# Designing a minibinder for a putative Pseudomonas quinol monooxygenase

Target sequence: MSTTELENTQVHIIATLKAIAGEESRLAEMLSVLVSASRAEPGCIHYVLHVDTEHSGTFVIYEAWSSQAALDEHTTTAHFLSFVSAAESLCSEPTHLQTLKLIR

Starting binder sequence: SDEKLMRVLVRITKELPPSPDRLKALRNFAKKYREQGGPESFQEFFLEMLEELGDYVDVDALDEEELEELPEDVRKAVRKLRKKHRKARKAQ

Predicted complex (target, then binder):
Amino acid sequence: MSTTELENTQVHIIATLKAIAGEESRLAEMLSVLVSASRAEPGCIHYVLHVDTEHSGTFVIYEAWSSQAALDEHTTTAHFLSFVSAAESLCSEPTHLQTLKLIR
Amino acid sequence: SDEKLMRVLVRITKELPPSPDRLKALRNFAKKYREQGGPESFQEFFLEMLEELGDYVDVDALDEEELEELPEDVRKAVRKLRKKHRKARKAQ
Repeated sequence: MSTTELENTQVHIIATLKAIAGEESRLAEMLSVLVSASRAEPGCIHYVLHVDTEHSGTFVIYEAWSSQAALDEHTTTAHFLSFVSAAESLCSEPTHLQTLKLIR
Repeated sequence: SDEKLMRVLVRITKELPPSPDRLKALRNFAKKYREQGGPESFQEFFLEMLEELGDYVDVDALDEEELEELPEDVRKAVRKLRKKHRKARKAQ
């Protein structure tokens, strides 16, 4: 596949997570574990955690996956499932996801 | 803490080579979780995952100090799996 075709198969995601008041440090700890494990996946191109500087307790993950199949594998991993389970008690709302396509 | 348990779960699932049976077990568990919702606590989630993936986790990756730091129910489940794995190895 050409470089352009590989970039067109990639899946890019912005995930936004909002901690329940008082749970910010716990959510950050769980996210750190998720990030480390997710970066080790063969299909993971990028997995980068940010904190929103204007909204305390809001975290943003930028993700890039080599394909939809790679993203699907990510959602069946032990580290993903365990994070989703733990997040139910740490987040004030469901995770917001934006699915993106790289265009340049 | 849930962070500690998540680190343990990641470690005991990390060291095993991929296999079709392990991937199938993970996919089945993920499907069950999505369809039924998860357990009420992370500790219960951990215990259910150990039961579903028991043959495919490396419970020997934990030393005794790490085992003693786990909640009692989790520690008992890990030790039960260790006994099961040792017994299976002897039968081979």

The target, a putative quinol monooxygenase from Pseudomonas, offers the 92-residue minibinder a helical surface spanning Arg26 to Ala37 and Glu73 to Leu90. All structures and binding effects described here are computed, not measured in a laboratory.

Each variant mutates the incumbent, the best binder so far, and is compared with it. Mutations come in pairs, so individual contributions can only be inferred.

## 1. Glu3Arg + Phe45Leu

Binder Glu3, in helix 1, touches target Met30 and the like-charged Glu29. Phe45, in helix 3, lies against target Leu81, Ser82 and Ser85. What follows from reversing the charge and shrinking the ring?

Prediction: The effect is strongly negative, and no reliable complex emerges. Any relief of repulsion may be outweighed by lost aromatic packing.

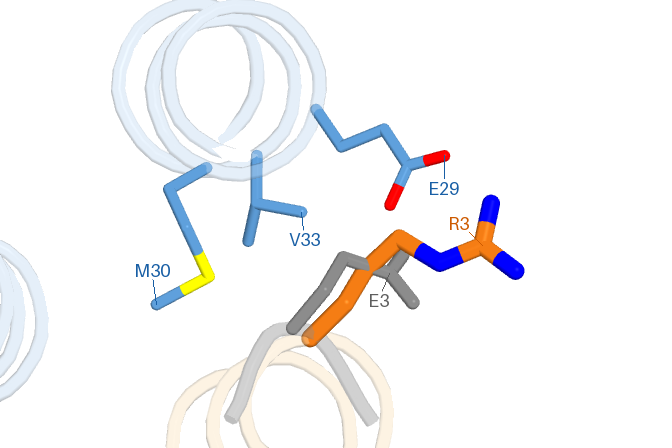
Glu3Arg near target Glu29, Met30 and Val33, with the old side chain gray, the new one orange and target residues blue. Dashes in these pictures mark polar contacts in a single prediction; the discussion ignores those that don't recur across predictions.

## 2. Glu3Lys + Arg27Leu

Binder Glu3 sits beside target Glu29, while Arg27, in helix 2, pairs with target Glu73 and touches Thr76. How does this redistribution of charge fare?

Prediction: The modelled interaction gets much weaker, leaving the binder's placement uncertain. Leucine cannot maintain the salt bridge, which may contribute.

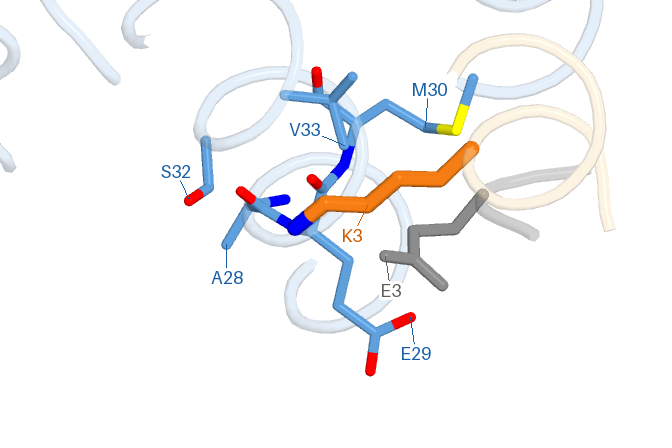
Glu3Lys overlaid on the earlier pose, near target Glu29, Met30 and Val33.

## 3. Val10Met + Leu23Phe

Binder Val10, in helix 1, meets target His79, and Leu23, in helix 2, grazes target Glu73. What do larger hydrophobic residues do here?

Prediction: They are predicted to be highly deleterious. Crowding is possible, but there is no trustworthy pose to show it.

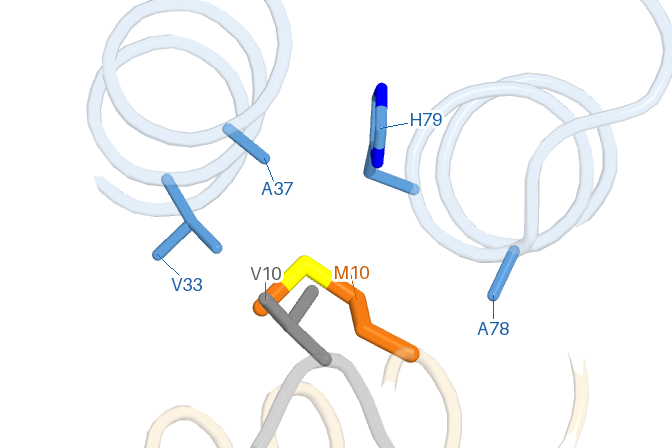
Val10Met near target Val33, Ala37, Ala78 and His79.

## 4. Glu3Val + Met6Phe

Binder Glu3 touches target Glu29 and Met30. Met6, a helical turn away, contacts target Met30, Val33, Leu34, His79 and Phe83. How do valine and phenylalanine compare?

Prediction: The modelled interaction gets much stronger, and this variant becomes the incumbent. Val3 nestles against target Arg26, Glu29 and Met30, and Phe6 against Met30, Val33, Ser82, Phe83 and Ala86. Removing charge repulsion and seating a rigid ring in a largely nonpolar patch plausibly both help.

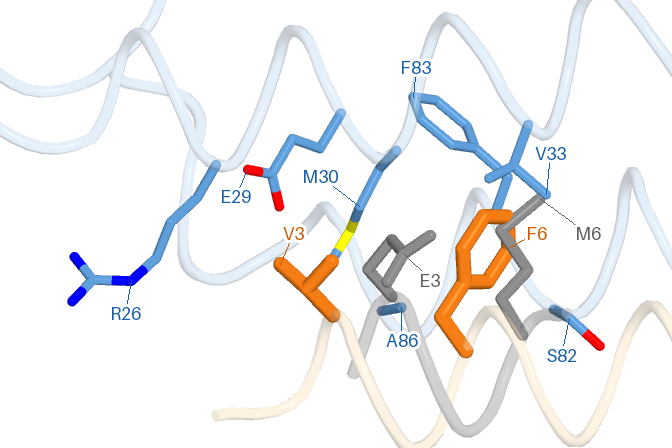
Glu3Val + Met6Phe among target Arg26, Glu29, Met30, Val33, Ser82, Phe83 and Ala86.

## 5. Glu15Arg + Phe45Glu

Binder Glu15, in a loop, has no lasting target contact, while Phe45 covers target Leu81, Ser82 and Ser85. What happens with these charge changes?

Prediction: The effect is sharply negative, with no dependable pose. Burying a carboxylate against target Leu81 would probably be costly.

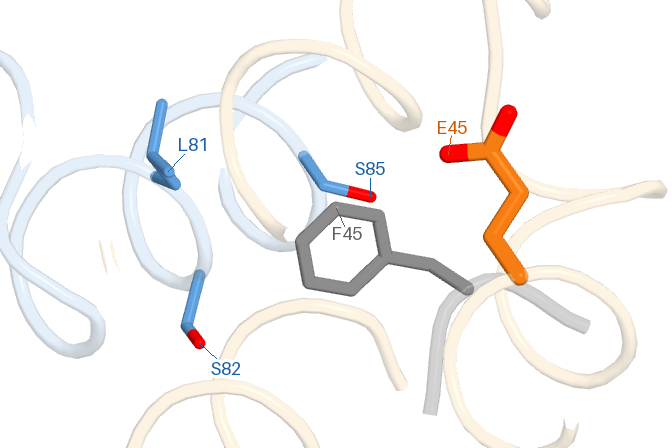
Phe45Glu overlaid on the earlier pose, beside target Leu81, Ser82 and Ser85.

## 6. Phe6Tyr + Met49Ile

Binder Phe6 occupies the patch around target Met30 and Phe83, and Met49, in helix 3, touches target Ala78. What do an added hydroxyl and a branched side chain bring?

Prediction: The modelled interaction gets weaker. Tyr6 hydrogen-bonds to the backbone of target His79 but loses Ala86, and Ile49 makes no steady contact. The new bond apparently cannot repay the lost packing.

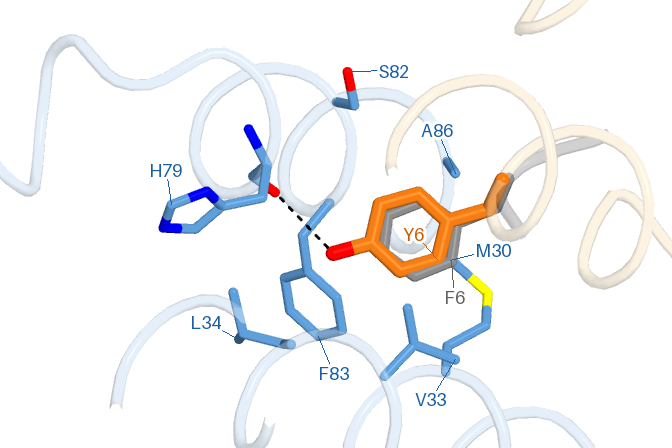
Phe6Tyr among target Met30, Val33, His79, Ser82, Phe83 and Ala86.

## 7. Val3Gln + Met49Gln

Binder Val3 rests on target Arg26, Glu29 and Met30, and Met49 on target Ala78. How does glutamine serve at both positions?

Prediction: It is predicted to be very deleterious, and no credible pose remains. Polar amides may be poor substitutes for these nonpolar contacts.

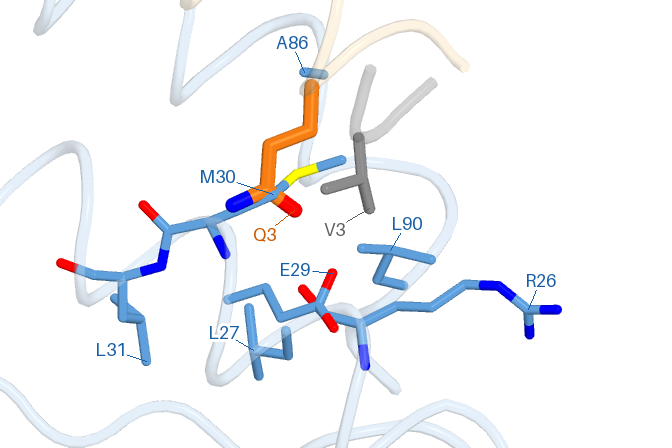
Val3Gln overlaid on the earlier pose, near target Arg26, Glu29 and Met30.

## 8. Phe29Leu + Phe42Met

Binder Phe29, in helix 2, only brushes target Leu81. Phe42, in helix 3, spans target Ser82, Ser85 and Ala86. What comes of making both aliphatic?

Prediction: The modelled interaction weakens greatly. Leu29 still brushes target Leu81, but Met42 retains only Ala86, which binder Phe6 no longer reaches. The ring at 42 may both cover the target and support neighboring packing.

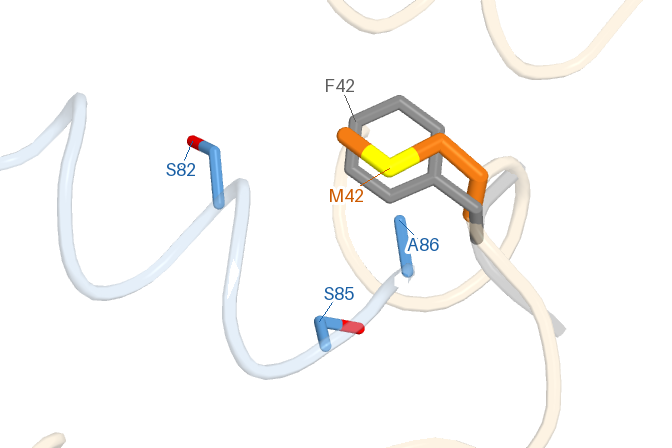
Phe42Met beside target Ser82, Ser85 and Ala86.

## 9. Phe42Leu + Phe45Leu

Together, these binder rings cover target Leu81, Ser82, Ser85 and Ala86. How do leucines compare?

Prediction: The effect is strongly negative. Each leucine touches only target Ser82. Binder Met49 gains target Leu81, but Phe6 loses Ala86 and Leu26 loses Ala78. Leucine seems too small to span this surface.

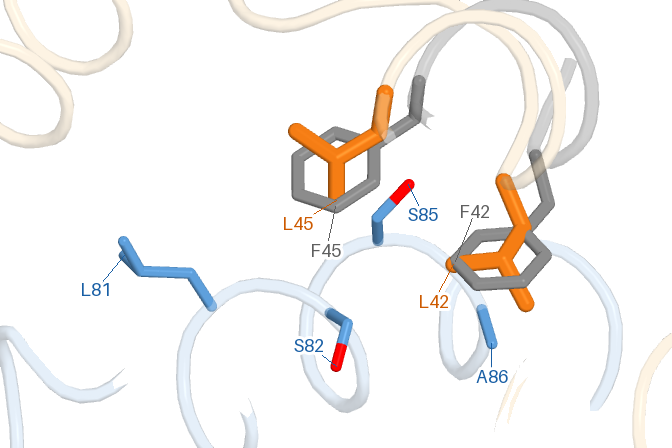
Phe42Leu + Phe45Leu beside target Leu81, Ser82, Ser85 and Ala86.

## 10. Phe6Met + Ala30Glu

Binder Phe6 sits between target Met30, Phe83 and their neighbors, while Ala30, in helix 2, touches target Leu81. What follows from restoring methionine and adding an acid?

Prediction: The modelled interaction gets far weaker. Met6 gains target Leu34 but loses Ser82 and Ala86, and Glu30 places a charge beside nonpolar Leu81. The salt bridge from binder Arg27 to target Glu73 also disappears, suggesting a wider disturbance.

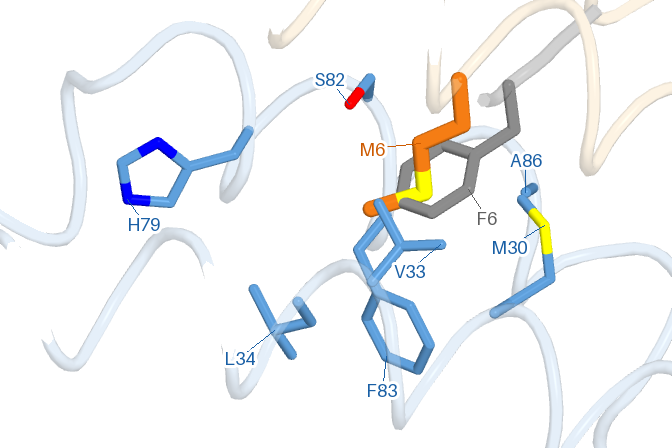
Phe6Met among target Met30, Val33, Leu34, Ser82, Phe83 and Ala86.

## 11. Asp2Ile + Leu23Tyr

Binder Asp2, at the start of helix 1, hardly reaches target Met30, and Leu23 skims target Glu73. What do these substitutions at the margins do?

Prediction: They are predicted to be beneficial, giving a new incumbent. Ile2 meets target Ala86, Tyr23 lies against Glu73 and Thr76, and binder Arg7 forms a salt bridge with target Glu29. Turning marginal contacts into fuller packing likely helps.

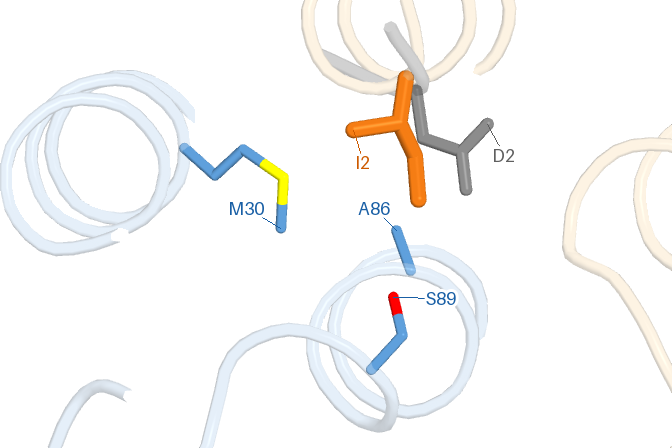
Asp2Ile near target Met30, Ala86 and Ser89.

## 12. Ile2Leu + Phe42Asn

Binder Ile2 touches target Ala86, and Phe42 covers Ser82, Ser85 and Ala86. How do an isomer and a small amide fare?

Prediction: The effect is heavily negative. Leu2 adds target Leu90, and Asn42 hydrogen-bonds to Ser85 and the Ala86 backbone. However, binder Phe6 loses target Ala86 and Arg7 loses its salt bridge. Polar bonds seem unable to replace the ring's packing.

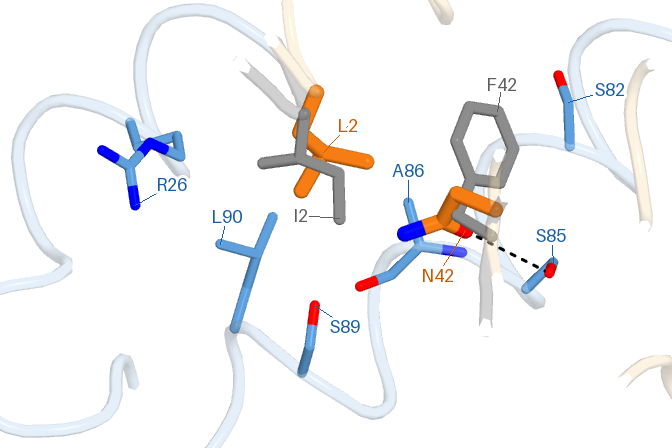
Ile2Leu + Phe42Asn near target Ser82, Ser85, Ala86 and Leu90.

## 13. Phe6Trp + Arg22Leu

Binder Phe6 contacts target Met30, Val33, Ser82, Phe83 and Ala86, while Arg22, in helix 2, grazes target Ala78. What happens with a larger ring and one less charge?

Prediction: The modelled interaction gets much weaker. Trp6 keeps those contacts, adds target Leu34 and hydrogen-bonds to Ser82, while Leu22 has no steady partner. The contacts do not explain so large a decline.

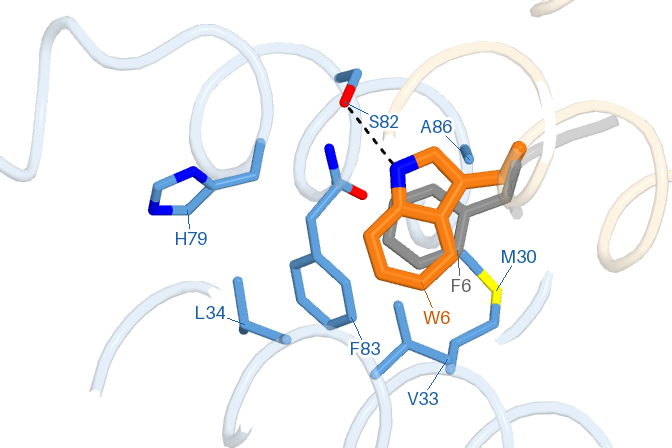
Phe6Trp among target Met30, Val33, Leu34, Ser82, Phe83 and Ala86.

## 14. Arg7Pro + Leu53Val

Binder Arg7, in helix 1, pairs with target Glu29 and touches Val33. Leu53, in helix 3, has no regular target contact. What do proline and valine change?

Prediction: The effect is negative. Pro7 keeps target Val33 but loses the salt bridge, and Val53 still makes no steady contact. Binder Val3 loses target Glu29 and Met30, perhaps because proline distorts the helix.

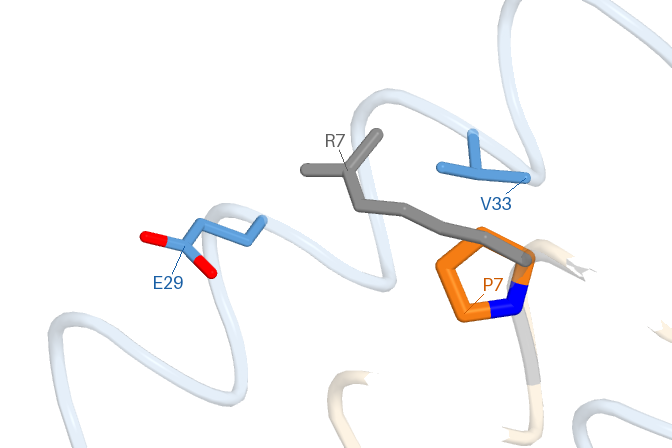
Arg7Pro beside target Glu29 and Val33.

## 15. Glu15Ala + Phe45Leu

Binder Glu15 lacks a steady target partner, whereas Phe45 rests on target Leu81, Ser82 and Ser85. What results from trimming both?

Prediction: This is predicted to be severely deleterious, with no reliable placement. The lost ring is the likelier cause, since every variant replacing Phe45 fares much worse.

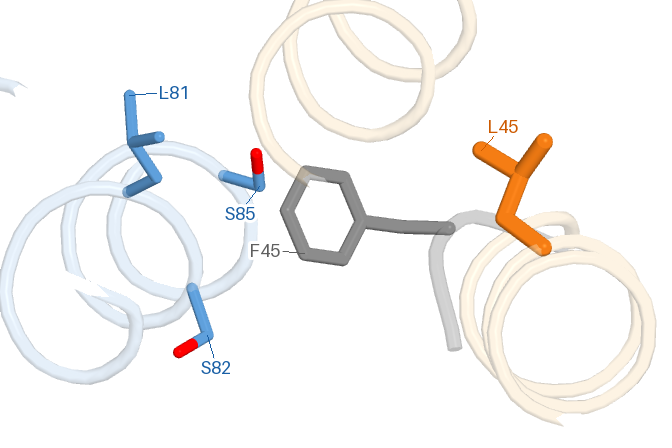
Phe45Leu beside target Leu81, Ser82 and Ser85.

## 16. Phe6Thr + Glu15Gln

Binder Phe6 fills the patch around target Met30 and Phe83, and Glu15 makes no persistent contact. How do neutral polar residues perform?

Prediction: The modelled interaction gets far weaker, and the pose becomes uncertain. Threonine is probably too small and polar for this patch.

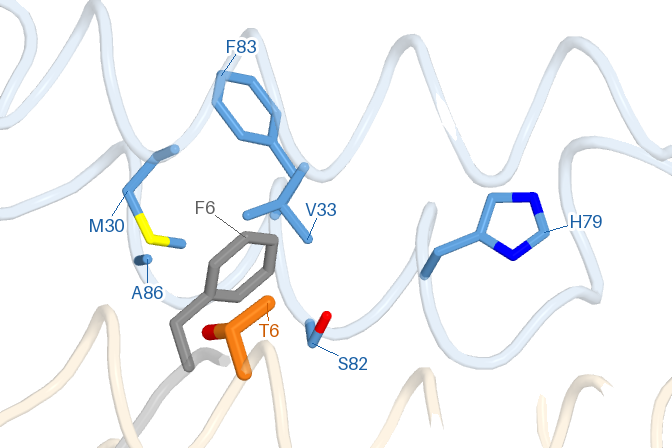
Phe6Thr near target Met30, Val33, Ser82, Phe83 and Ala86.

## 17. Tyr33Leu + Gly38Phe

In the incumbent, neither binder Tyr33, in helix 2, nor Gly38, in the following loop, steadily touches the target. What does relocating an aromatic ring do?

Prediction: The effect is positive, and this variant becomes the incumbent. Leu33 meets target Leu81, and Phe38 covers Leu81, Val84 and Ser85. The added hydrophobic burial probably outweighs binder Leu9 losing target Ser82.

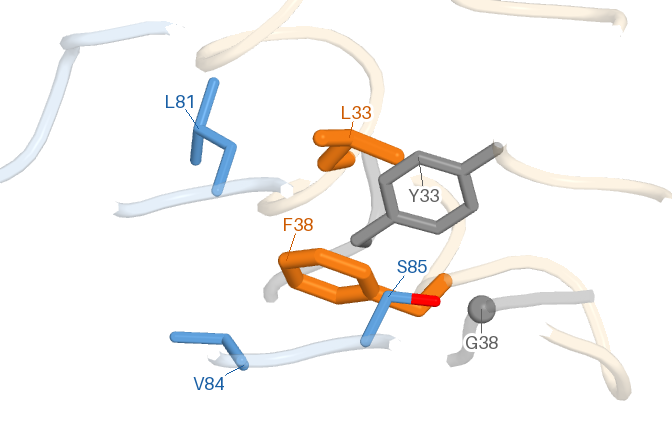
Tyr33Leu + Gly38Phe beside target Leu81, Val84 and Ser85.

## 18. Val3Lys + Phe6Met

Binder Val3 touches target Arg26, Glu29 and Met30, and Phe6 reaches from target Met30 to Ala86. How do lysine and methionine compare?

Prediction: The modelled interaction weakens sharply. Lys3 forms a salt bridge with target Glu29, but binder Arg7 loses its own, so one ion pair merely replaces another. Lys3 also loses target Arg26 and Met6 loses Ala86, which may explain the decline.

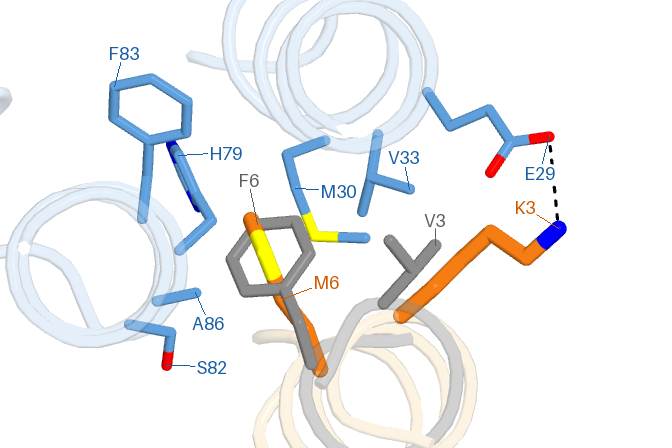
Val3Lys + Phe6Met near target Glu29, Met30, Val33, Phe83 and Ala86.

## What this target wants from a binder

Variant 17 is the best overall, carrying Asp2Ile + Glu3Val + Met6Phe + Leu23Tyr + Tyr33Leu + Gly38Phe. Its interface is modelled with confidence, and it is predicted to bind far better than the start.

Final binder sequence: SIVKLFRVLVRITKELPPSPDRYKALRNFAKKLREQGFPESFQEFFLEMLEELGDYVDVDALDEEELEELPEDVRKAVRKLRKKHRKARKAQ

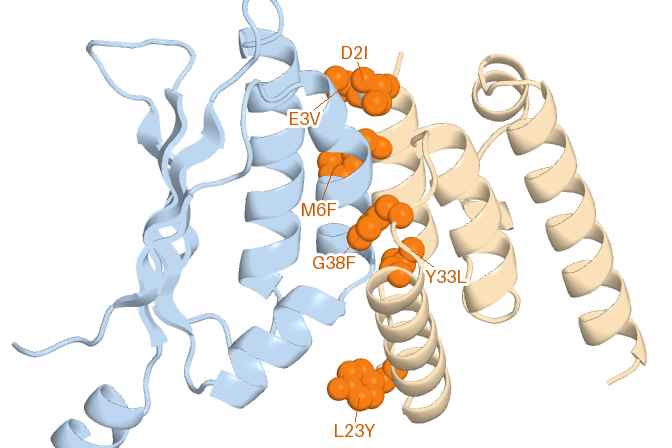
The final complex, with the target pale blue, the binder pale orange and side chains that differ from the start as orange spheres.

The predictions favor phenylalanine at binder position 6, against target Met30, Val33 and Phe83, and at 42 and 45, across target Leu81, Ser82, Ser85 and Ala86. Binder Leu33 and Phe38 extend the hydrophobic cover around target Leu81 and Val84. In helix 1, the predictions favor nonpolar Ile2, Val3 and Val10, with Arg7 pairing with target Glu29. Binder Tyr23 is carried along, but its contacts are not steady in the final model.

The predictions disfavor smaller or polar replacements for Phe6, Phe42 and Phe45, bulkier rings at 6, charged or polar residues at 3, and proline at 7, though each is tested only alongside another mutation. New hydrogen bonds do not appear to compensate for lost aromatic packing.